The target is a bacterial DUF559 domain-containing protein, possibly just one domain of it: MVGELGFIPEYRFDEKRRWRFDFANPELRIAIEIEGGVWTHGRHTRAIGYRNDIEKYNSATIAGWRVLRFLPEELSTTRPLMMINQLIQQL

The starting binder is a nanobody (VHH): QVQLVESGGGLVQAGGSLRLSCAASGRTISRYLVGWFRQAPGKEREFVAAISASGGRTYYADSVKGRFTISRDNAKNTVYLQMNSLKPEDTAVYYCAALDISSRSRTAELILYWGQGTQVTVSS

The predicted pose of the binder on its target:
């Protein structure tokens, strides 16, 4: 696996819509998203933004992406690593 | 790998403001999602805010929404936390962390690079 990077930050998976994942392994089609919608929407949430998020994740699913979502506070725990590796092992 | 140093902490009256800096060396900060965490005496370390590598996405704990703003200046290799309307409950040691996710031979590694922390004390 020399020279192959695993997860790429800020990976753009749709050039036309400019959608990005926080991290993605495009070879495995695994994406990691830090879930900000529930409590980072303290700023004004617009219906267009919400609809764009739905379309983004549906498009990712249709394109064969496996997306894991984590809360930011989970990033300092062992849970995200455990779940990412569990998903990788199923491939 | 990347080394992180926090600065900008200090003593401030309730209602005041402080700006924390997280300066990176060894590696450019531009590759990392960067977060701020805090730990008050006798409590668990808790999430405060995070910013994506590009700066296009930000995340905030409910307790700081509307008062704190995270930003990055990749040219200065630095991430900032602007803290406004400070409350005594915000008193803590603040840590920045850079998140790296990699994989080798079908095994992921999630690595957090932590700074040493900066004390913020908010008096009533």
């Amino acid at each position: 696996m020399v020279g192959e990077l695993g997860f790429i930050p800020e990976y753009r998976f749709d050039e036309k819509r400019r959608w990005r994942f926080d991290f993605a392994n495009p070879e495995l089609r695994i994406a990691i998203e830090i879930e900000g919608g529930v409590w980072t929407h303290g700023r004004h949430t617009r219906a267009i933004g919400y609809r764009n998020d739905i379309e983004k994740y549906n498009s990712a699913t249709i394109a064969g992406w496996r997306v894991l979502r984590f809360l930011p506070e989970e990033l300092s725990t062992t849970r995200p690593l455990m779940m990412i590796n569990q998903l990788i092992q199923q491939l | 790998q990347v080394q992180l140093v926090e600065s900008g902490g200090g003593l401030v009256q309730a209602g005041g403001s402080l700006r924390l800096s997280c300066a990176a060396s060894g590696r450019t900060i531009s590759r990392y999602l960067v977060g701020w965490f805090r730990q008050a005496p006798g409590k668990e370390r808790e999430f405060v805010a995070a910013i994506s590598a590009s700066g296009g996405r930000t995340y905030y704990a409910d307790s700081v929404k509307g008062r704190f703003t995270i930003s990055r200046d990749n040219a200065k290799n630095t991430v900032y936390l602007q803290m406004n309307s400070l409350k005594p409950e915000d008193t803590a040691v603040y840590y920045c962390a850079a998140l790296d996710i990699s994989s080798r031979s079908r095994t992921a590694e999630l690595i957090l690079y932590w700074g040493q922390g900066t004390q913020v004390t908010v008096s009533s």

The site spans target strand residues D22, F23, N25, I32, I34 and F70, and a helical patch including P72, L75, P80, L81, I84 and I88. Target loops around F7–E10 and E35–T40 complete it.

Every structure and binding outcome here is an in silico prediction, not a measurement. Numbering runs sequentially along each chain, with no antibody scheme. Replacements are always in the binder, and each variant is compared with the parent sequence, meaning the best design up to that point.

## Variant 1: L110→W

In the modelled complex, the L110→W variant binds far more favorably than the parent sequence. The starting nanobody has no reliable docking position. With tryptophan in CDR3 it gains one: the indole lies against target I32, L75, P80, L81 and I84, and W110 hydrogen bonds to the target's L75 backbone. A broad ring plausibly covers this hydrophobic patch as leucine cannot. W110 is carried forward.

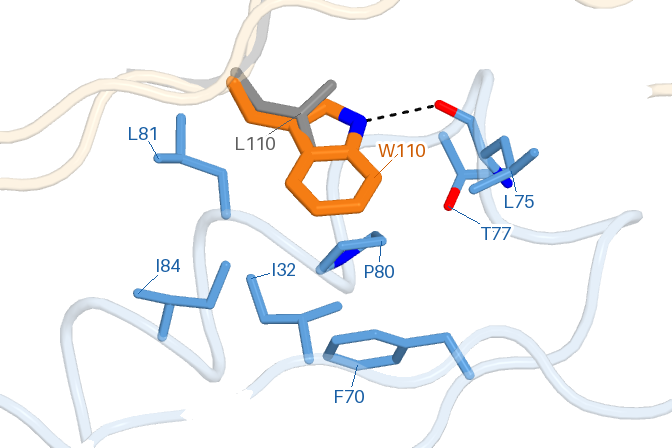
L110→W near target I32, L75, P80, L81 and I84, with the old side chain gray, the new one orange and target residues blue. In every panel, a dashed line is a polar contact in that particular model; only those that persist from model to model count as bonds in the text.

## Variant 2: Y59→A + L112→I

Under Y59→A + L112→I, predicted affinity goes down. In CDR2, Y59 hydrogen bonds to target D22 and lies across target I34–G37 and P72, whereas alanine reaches only G36. Binder G55 and G56 also lose their backbone hydrogen bonds to target T40. In CDR3, residue 112 shifts from target S76 to L75. The missing ring seems the likelier cause, though the replacements are not separated. Neither is kept.

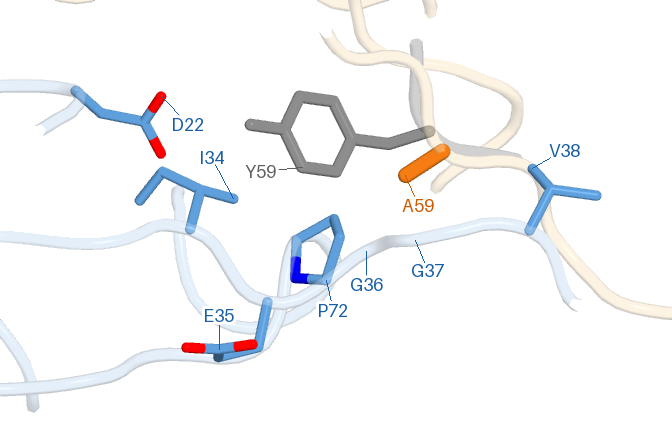
Y59→A beside target D22, I34–V38 and P72.

## Variant 3: R31→L + T107→L

The R31→L + T107→L variant is predicted to associate about as readily as the parent sequence. Old and new side chains alike only graze the target, at P9 for CDR1 position 31 and at N85 and I88 for CDR3 position 107. Extra hydrophobicity probably earns little where it cannot be buried. The parent sequence stands.

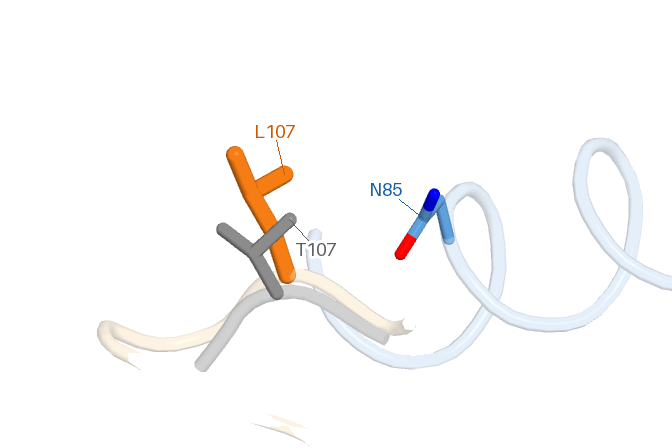
T107→L next to target N85.

## Variant 4: S52→D + R104→S

With S52→D + R104→S, the binder is computed to bind far more weakly, and no dependable pose remains. In the parent sequence, CDR2's S52 sits at the edge of target E10, while CDR3's R104 has no lasting contact. Aspartate would bring negative charge toward target E10 and D22, so repulsion is a reasonable guess, although the pair also removes a positive charge. Both are dropped.

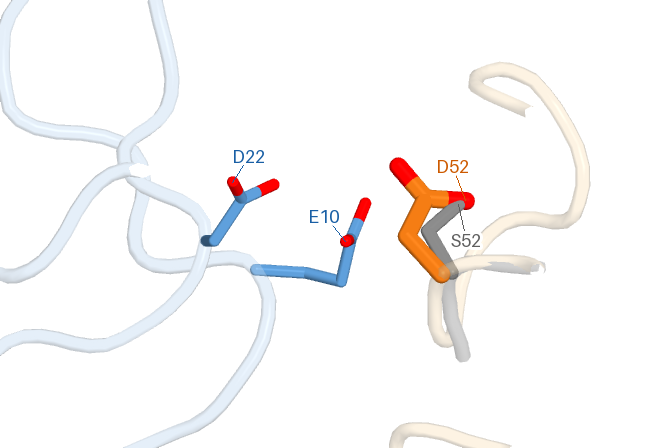
S52→D laid onto the parent sequence's pose, with target E10 and D22.

## Variant 5: S54→T + R104→P

The takeaway for S54→T + R104→P is that predicted binding holds roughly steady. Threonine keeps the hydroxyl, and with it the hydrogen bond and packing that CDR2's S54 has with target E10. P104 merely brushes target L5. Since the arginine can go here at little apparent cost, suspicion in variant 4 falls more on S52→D. Nothing is carried forward.

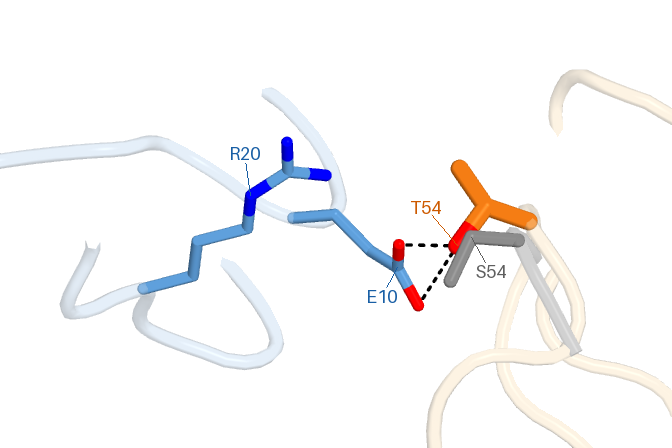
S54→T with target E10 and R20.

## Variant 6: L33→I

On this prediction, L33→I would make binding weaker. The binder's L33, in CDR1, rests on target F23. Isoleucine keeps that contact and adds target D22, so lost contacts do not explain the result. Branching next to the backbone may fit poorly here, or may crowd the aspartate with nonpolar atoms. Leucine stays.

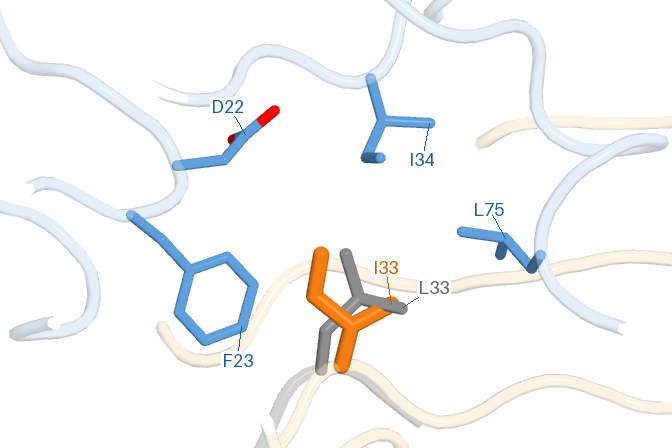
L33→I among target D22, F23, I34 and L75.

## Variant 7: G55→S + R57→Y

In the modelled complex, the G55→S + R57→Y variant binds less favorably than the parent sequence. CDR2's R57 forms salt bridges with target D22 and E33, hydrogen bonds to the target's I34 backbone and leans on its W39, though it also lies near the like charge of target K56. Tyrosine holds no stable contact.

Binder S55 bonds to target E10 in place of glycine's backbone bond to T40, and binder G56 and T58 lose their backbone pairing with target T40 and V38. Either lost charge pairing or a reshaped loop could be responsible. Neither replacement is kept.

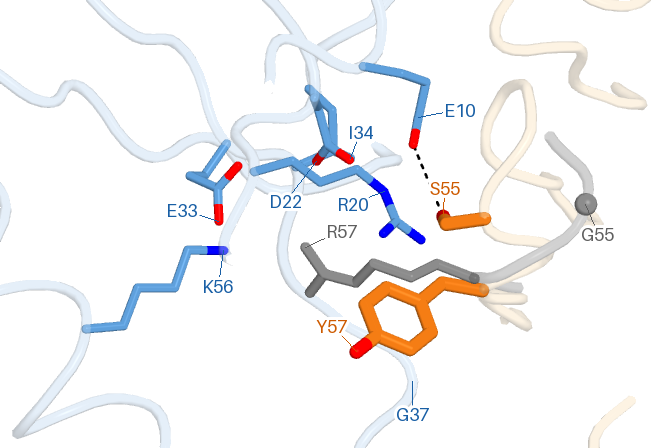
R57→Y and G55→S with target E10, D22, E33, I34 and K56.

## Variant 8: L33→F

Under L33→F, predicted affinity is about unchanged. Phenylalanine retains leucine's contact with target F23 and extends to target I34 and L75. There is evidently room for a larger hydrophobic side chain, but more contact does not automatically pay. Like leucine and unlike isoleucine, phenylalanine is unbranched at the beta carbon, which supports a shape explanation for variant 6. The parent sequence keeps L33.

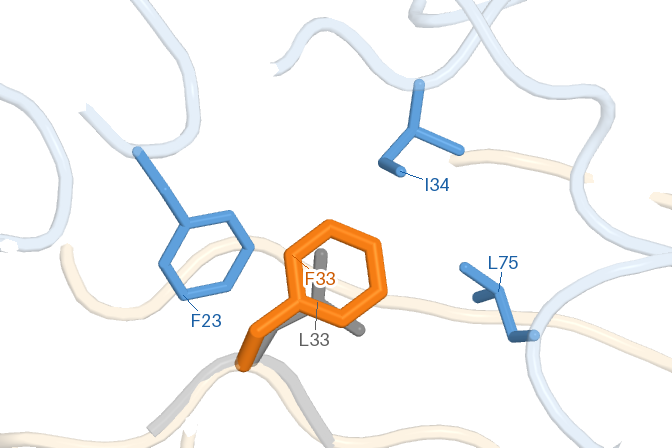
L33→F with target F23, I34 and L75.

## Variant 9: L33→V + R57→Y

The L33→V + R57→Y variant is predicted to associate far less readily than the parent sequence, and the model cannot place it with confidence. Valine is shorter than the leucine that meets target F23, and beta-branched like isoleucine. Tyrosine again removes the charge facing target D22 and E33. The two may compound each other, but their shares are unknown. Both are discarded.

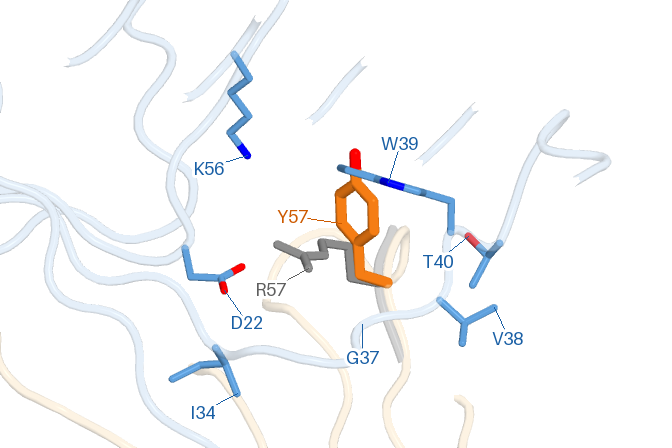
R57→Y laid onto the parent sequence's pose, with target D22, I34, W39 and K56.

## Variant 10: Y59→L + W110→I

With Y59→L + W110→I, the binder is computed to bind more weakly. L59 still covers target I34–G36 but gives up G37, P72 and the hydrogen bond to D22. I110 keeps target P80, L81 and I84 while losing I32 and L75, including the backbone bond. The CDR2 backbone also lets go of target T40. Aliphatic side chains appear too small to stand in for these rings, though either could dominate the loss. Both aromatics stay.

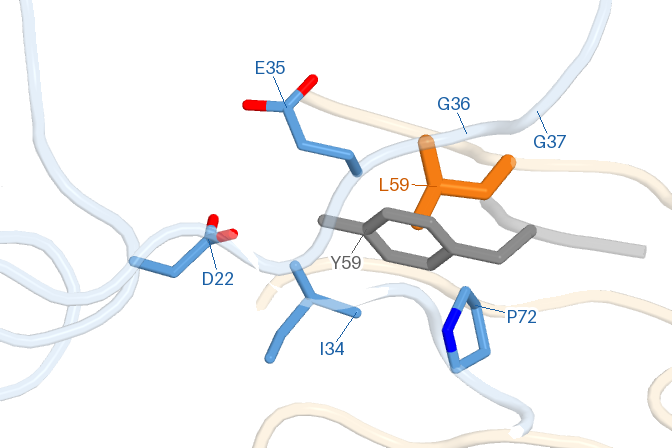
Y59→L beside target D22, I34–G37 and P72.

## Variant 11: L99→F + W110→L

For L99→F + W110→L, the takeaway is that predicted binding deteriorates. Back as leucine, position 110 touches only target L81. Elsewhere in CDR3, residue 99 moves from target F23 to L75, I101 leaves target I32 and L112 leaves target S76. Given variant 1, losing tryptophan probably explains much of this, and F99 does not make up for it. The parent sequence is unchanged.

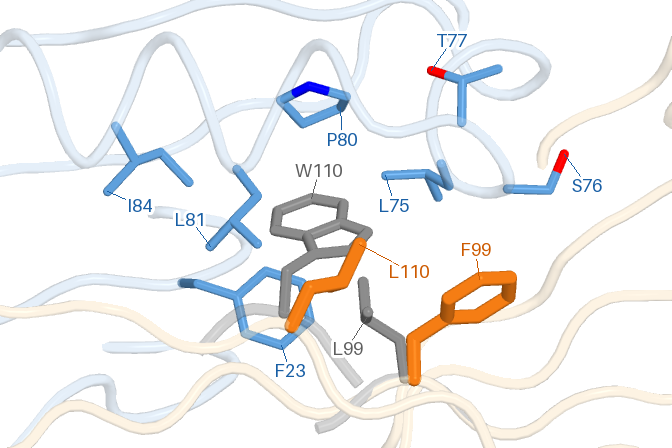
W110→L and L99→F with target F23, L75, P80, L81 and I84.

## Variant 12: L33→N + S102→Q

On this prediction, L33→N + S102→Q would make binding far weaker, leaving no trustworthy pose. Asparagine puts a polar amide where the binder's leucine meets target F23, and burying an amide without hydrogen bond partners is costly. CDR3's S102 only skims target F7, making position 33 the stronger suspect, although a clash from glutamine is possible. Neither is retained.

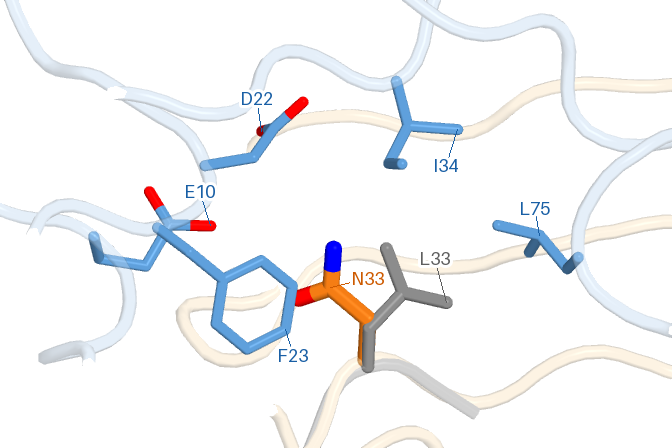
L33→N with target D22, F23, I34 and L75.

## Variant 13: Y59→K + L112→Y

In the modelling, the Y59→K + L112→Y variant binds far less favorably than the parent sequence and has no well-defined docking position. Lysine might in principle pair with target D22, but it lacks the flat face that Y59 lays over target I34–G37 and P72. Tyrosine may also be too bulky where the binder's L112 meets target S76. Without a pose, these remain guesses. Both are dropped.

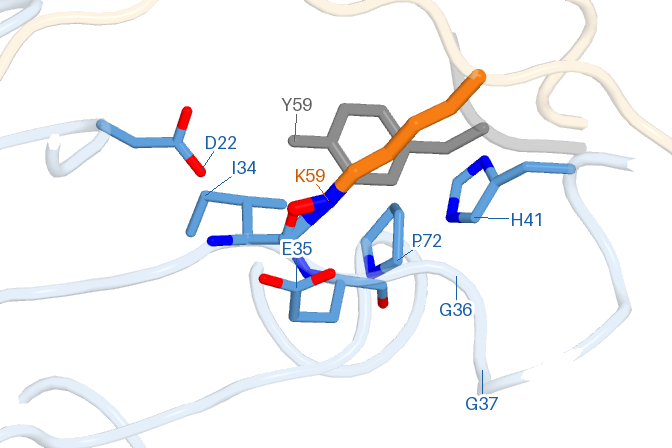
Y59→K with target D22, I34–G37 and P72.

## Variant 14: T58→D + A108→E

Under T58→D + A108→E, predicted affinity falls. In CDR2, D58 preserves the backbone pairing with target V38 but loses threonine's side-chain bond to that backbone. In CDR3, A108 nestles against target I84 and bonds through its backbone to N85, whereas glutamate touches I88 instead. Binder I101 and S103 also lose target I32 and N25, respectively. Carboxylates seem ill suited to facing a backbone or a nonpolar helix surface, though either could be the problem. Neither is kept.

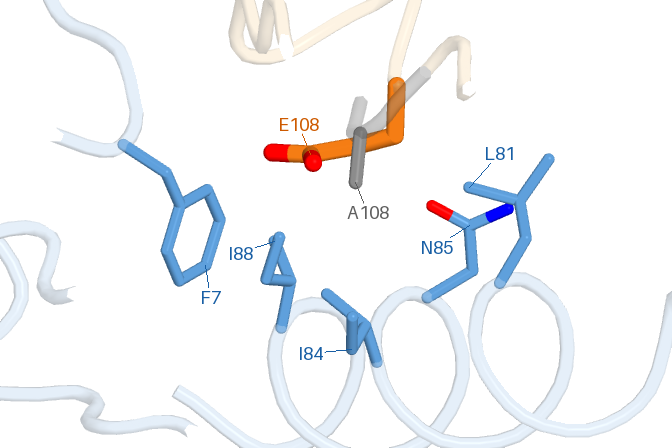
A108→E near target L81, I84, N85 and I88.

## Variant 15: A53→F

The A53→F variant is predicted to associate less readily than the parent sequence. Alanine, in CDR2, makes only glancing contact with target P9 and E10, and phenylalanine presses against both. The added contact does not account for a loss. Perhaps the ring shields the glutamate from water or strains the binder's turn. Alanine stays.

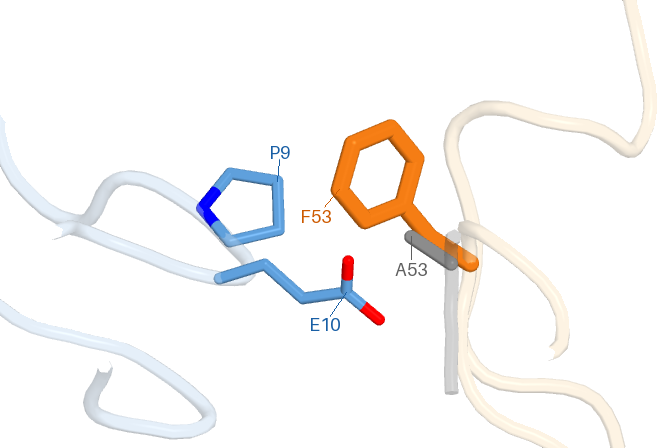
A53→F beside target P9 and E10.

## Variant 16: Y59→F + I111→V

With Y59→F + I111→V, the binder is computed to bind more strongly. F59 keeps all of tyrosine's packing on target I34–G37 and P72 and gives up the hydrogen bond to D22, suggesting that the ring is what matters. CDR3 position 111 has no persistent target contact with either residue. Binder R57 loses its salt bridge to target E33, but also its closeness to target K56.

These contacts do not clearly explain the gain, and neither replacement can be credited alone. Both enter the parent sequence.

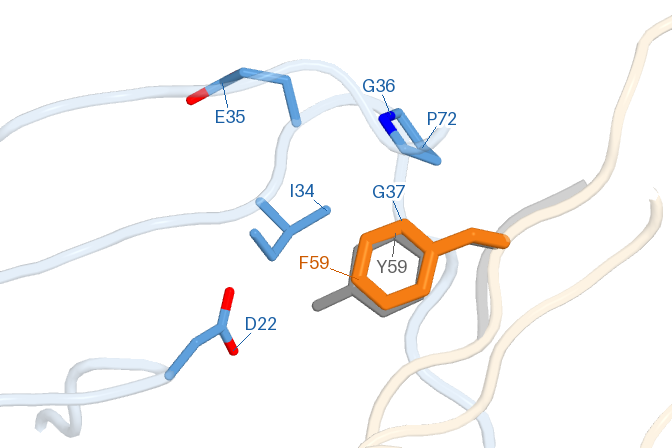
Y59→F beside target D22, I34–G37 and P72.

## Variant 17: R57→N + T58→Y

The takeaway for R57→N + T58→Y is that predicted binding worsens. Asparagine only grazes target D22, giving up arginine's salt bridge, its bond to the target's I34 backbone and its packing on W39. Y58 loses threonine's hydrogen bonds to target V38 and its contact with T40. This stretch of CDR2 seems to rely on both charge and backbone alignment, and the pair disturbs both. R57 and T58 remain.

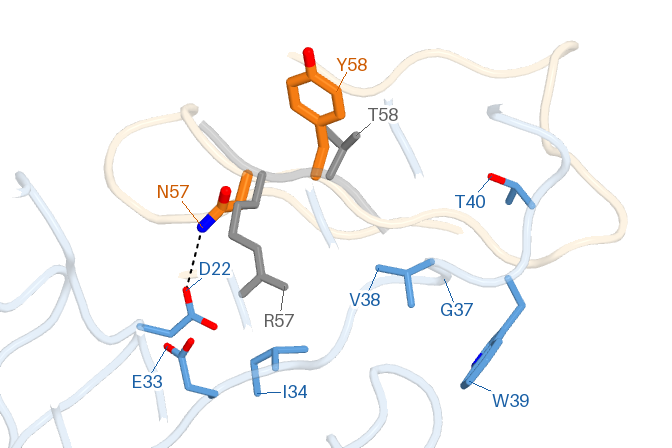
R57→N and T58→Y with target D22, I34 and V38–T40.

## Variant 18: S103→Y + E109→S

On this prediction, S103→Y + E109→S would make binding stronger. In CDR3, S103 touches target F7 and hydrogen bonds to target N25 and the L5 backbone. Tyrosine trades those bonds for packing across target F7, L28 and I88. Position 109 just skims target L81 before and after, and binder A108 loses its contacts with target I84 and N85. Covering a hydrophobic patch is a plausible source of the gain, but removing the glutamate's charge could contribute. Both are carried forward.

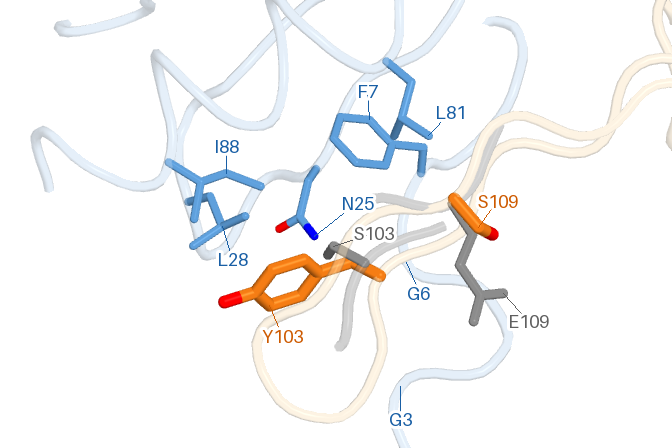
S103→Y and E109→S with target F7, N25, L28, L81 and I88.

## Variant 19: S54→T + L112→A

In the modelled complex, the S54→T + L112→A variant binds far less favorably than the parent sequence. T54 keeps serine's hydrogen bonding to target E10 and adds packing there. A112 no longer reaches target S76, and the loosening spreads through CDR3: L99 loses target F23, and I101 and W110 lose target I32. Since S54→T was tolerated in variant 5, albeit in a different background, L112→A is the likelier cause. The leucine may brace the loop. Neither is kept.

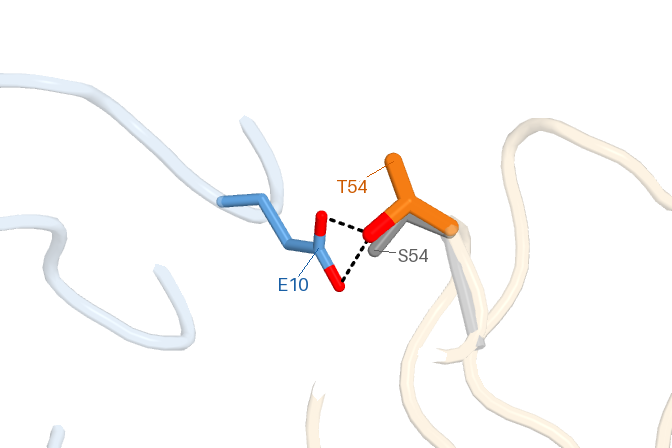
S54→T next to target E10.

## The resulting design

The best design overall is variant 18, carrying Y59→F + S103→Y + E109→S + L110→W + I111→V. It is predicted to bind far better than the starting nanobody, with a confidently modelled interface.

Its sequence is: QVQLVESGGGLVQAGGSLRLSCAASGRTISRYLVGWFRQAPGKEREFVAAISASGGRTFYADSVKGRFTISRDNAKNTVYLQMNSLKPEDTAVYYCAALDISYRSRTASWVLYWGQGTQVTVSS

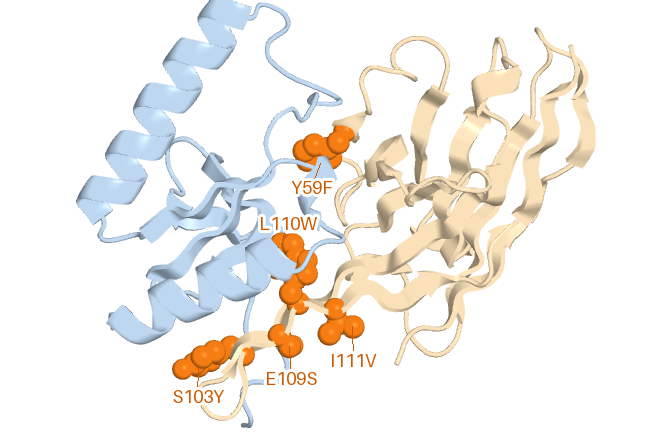
The whole final complex, with the target pale blue, the binder pale orange and side chains that differ from the start as orange spheres.

## What this target wants from a binder

The predictions favor large aromatics on the target's nonpolar patches. The clearest case is tryptophan at binder position 110, against target I32, L75, P80, L81 and I84. Phenylalanine at 59 over target I34–G37 and P72, and tyrosine at 103 on target F7, L28 and I88, also fit, though each arrived with a second replacement. Around them, binder L99, I101 and leucine or phenylalanine at 33 cover target F23, while L112 meets target S76. Framework residues F37, F47 and W114 add packing on target P72, E73 and S76.

On the polar side, the predictions favor small CDR2 residues at 52–54 to hydrogen bond with target E10, and arginine at 57 for target D22. Binder G55, G56 and T58 supply backbone bonds to target T40 and V38.

They argue against bulk at binder position 53 and beta-branching at 33. With less certainty, because the evidence comes from paired replacements, they also disfavor acids at 52, 58 or 108, a polar residue at 33, nonaromatic residues at 59, and any of the tested departures from R57 or L112. Adding hydrophobicity at rim positions 31 and 107 brings no predicted benefit.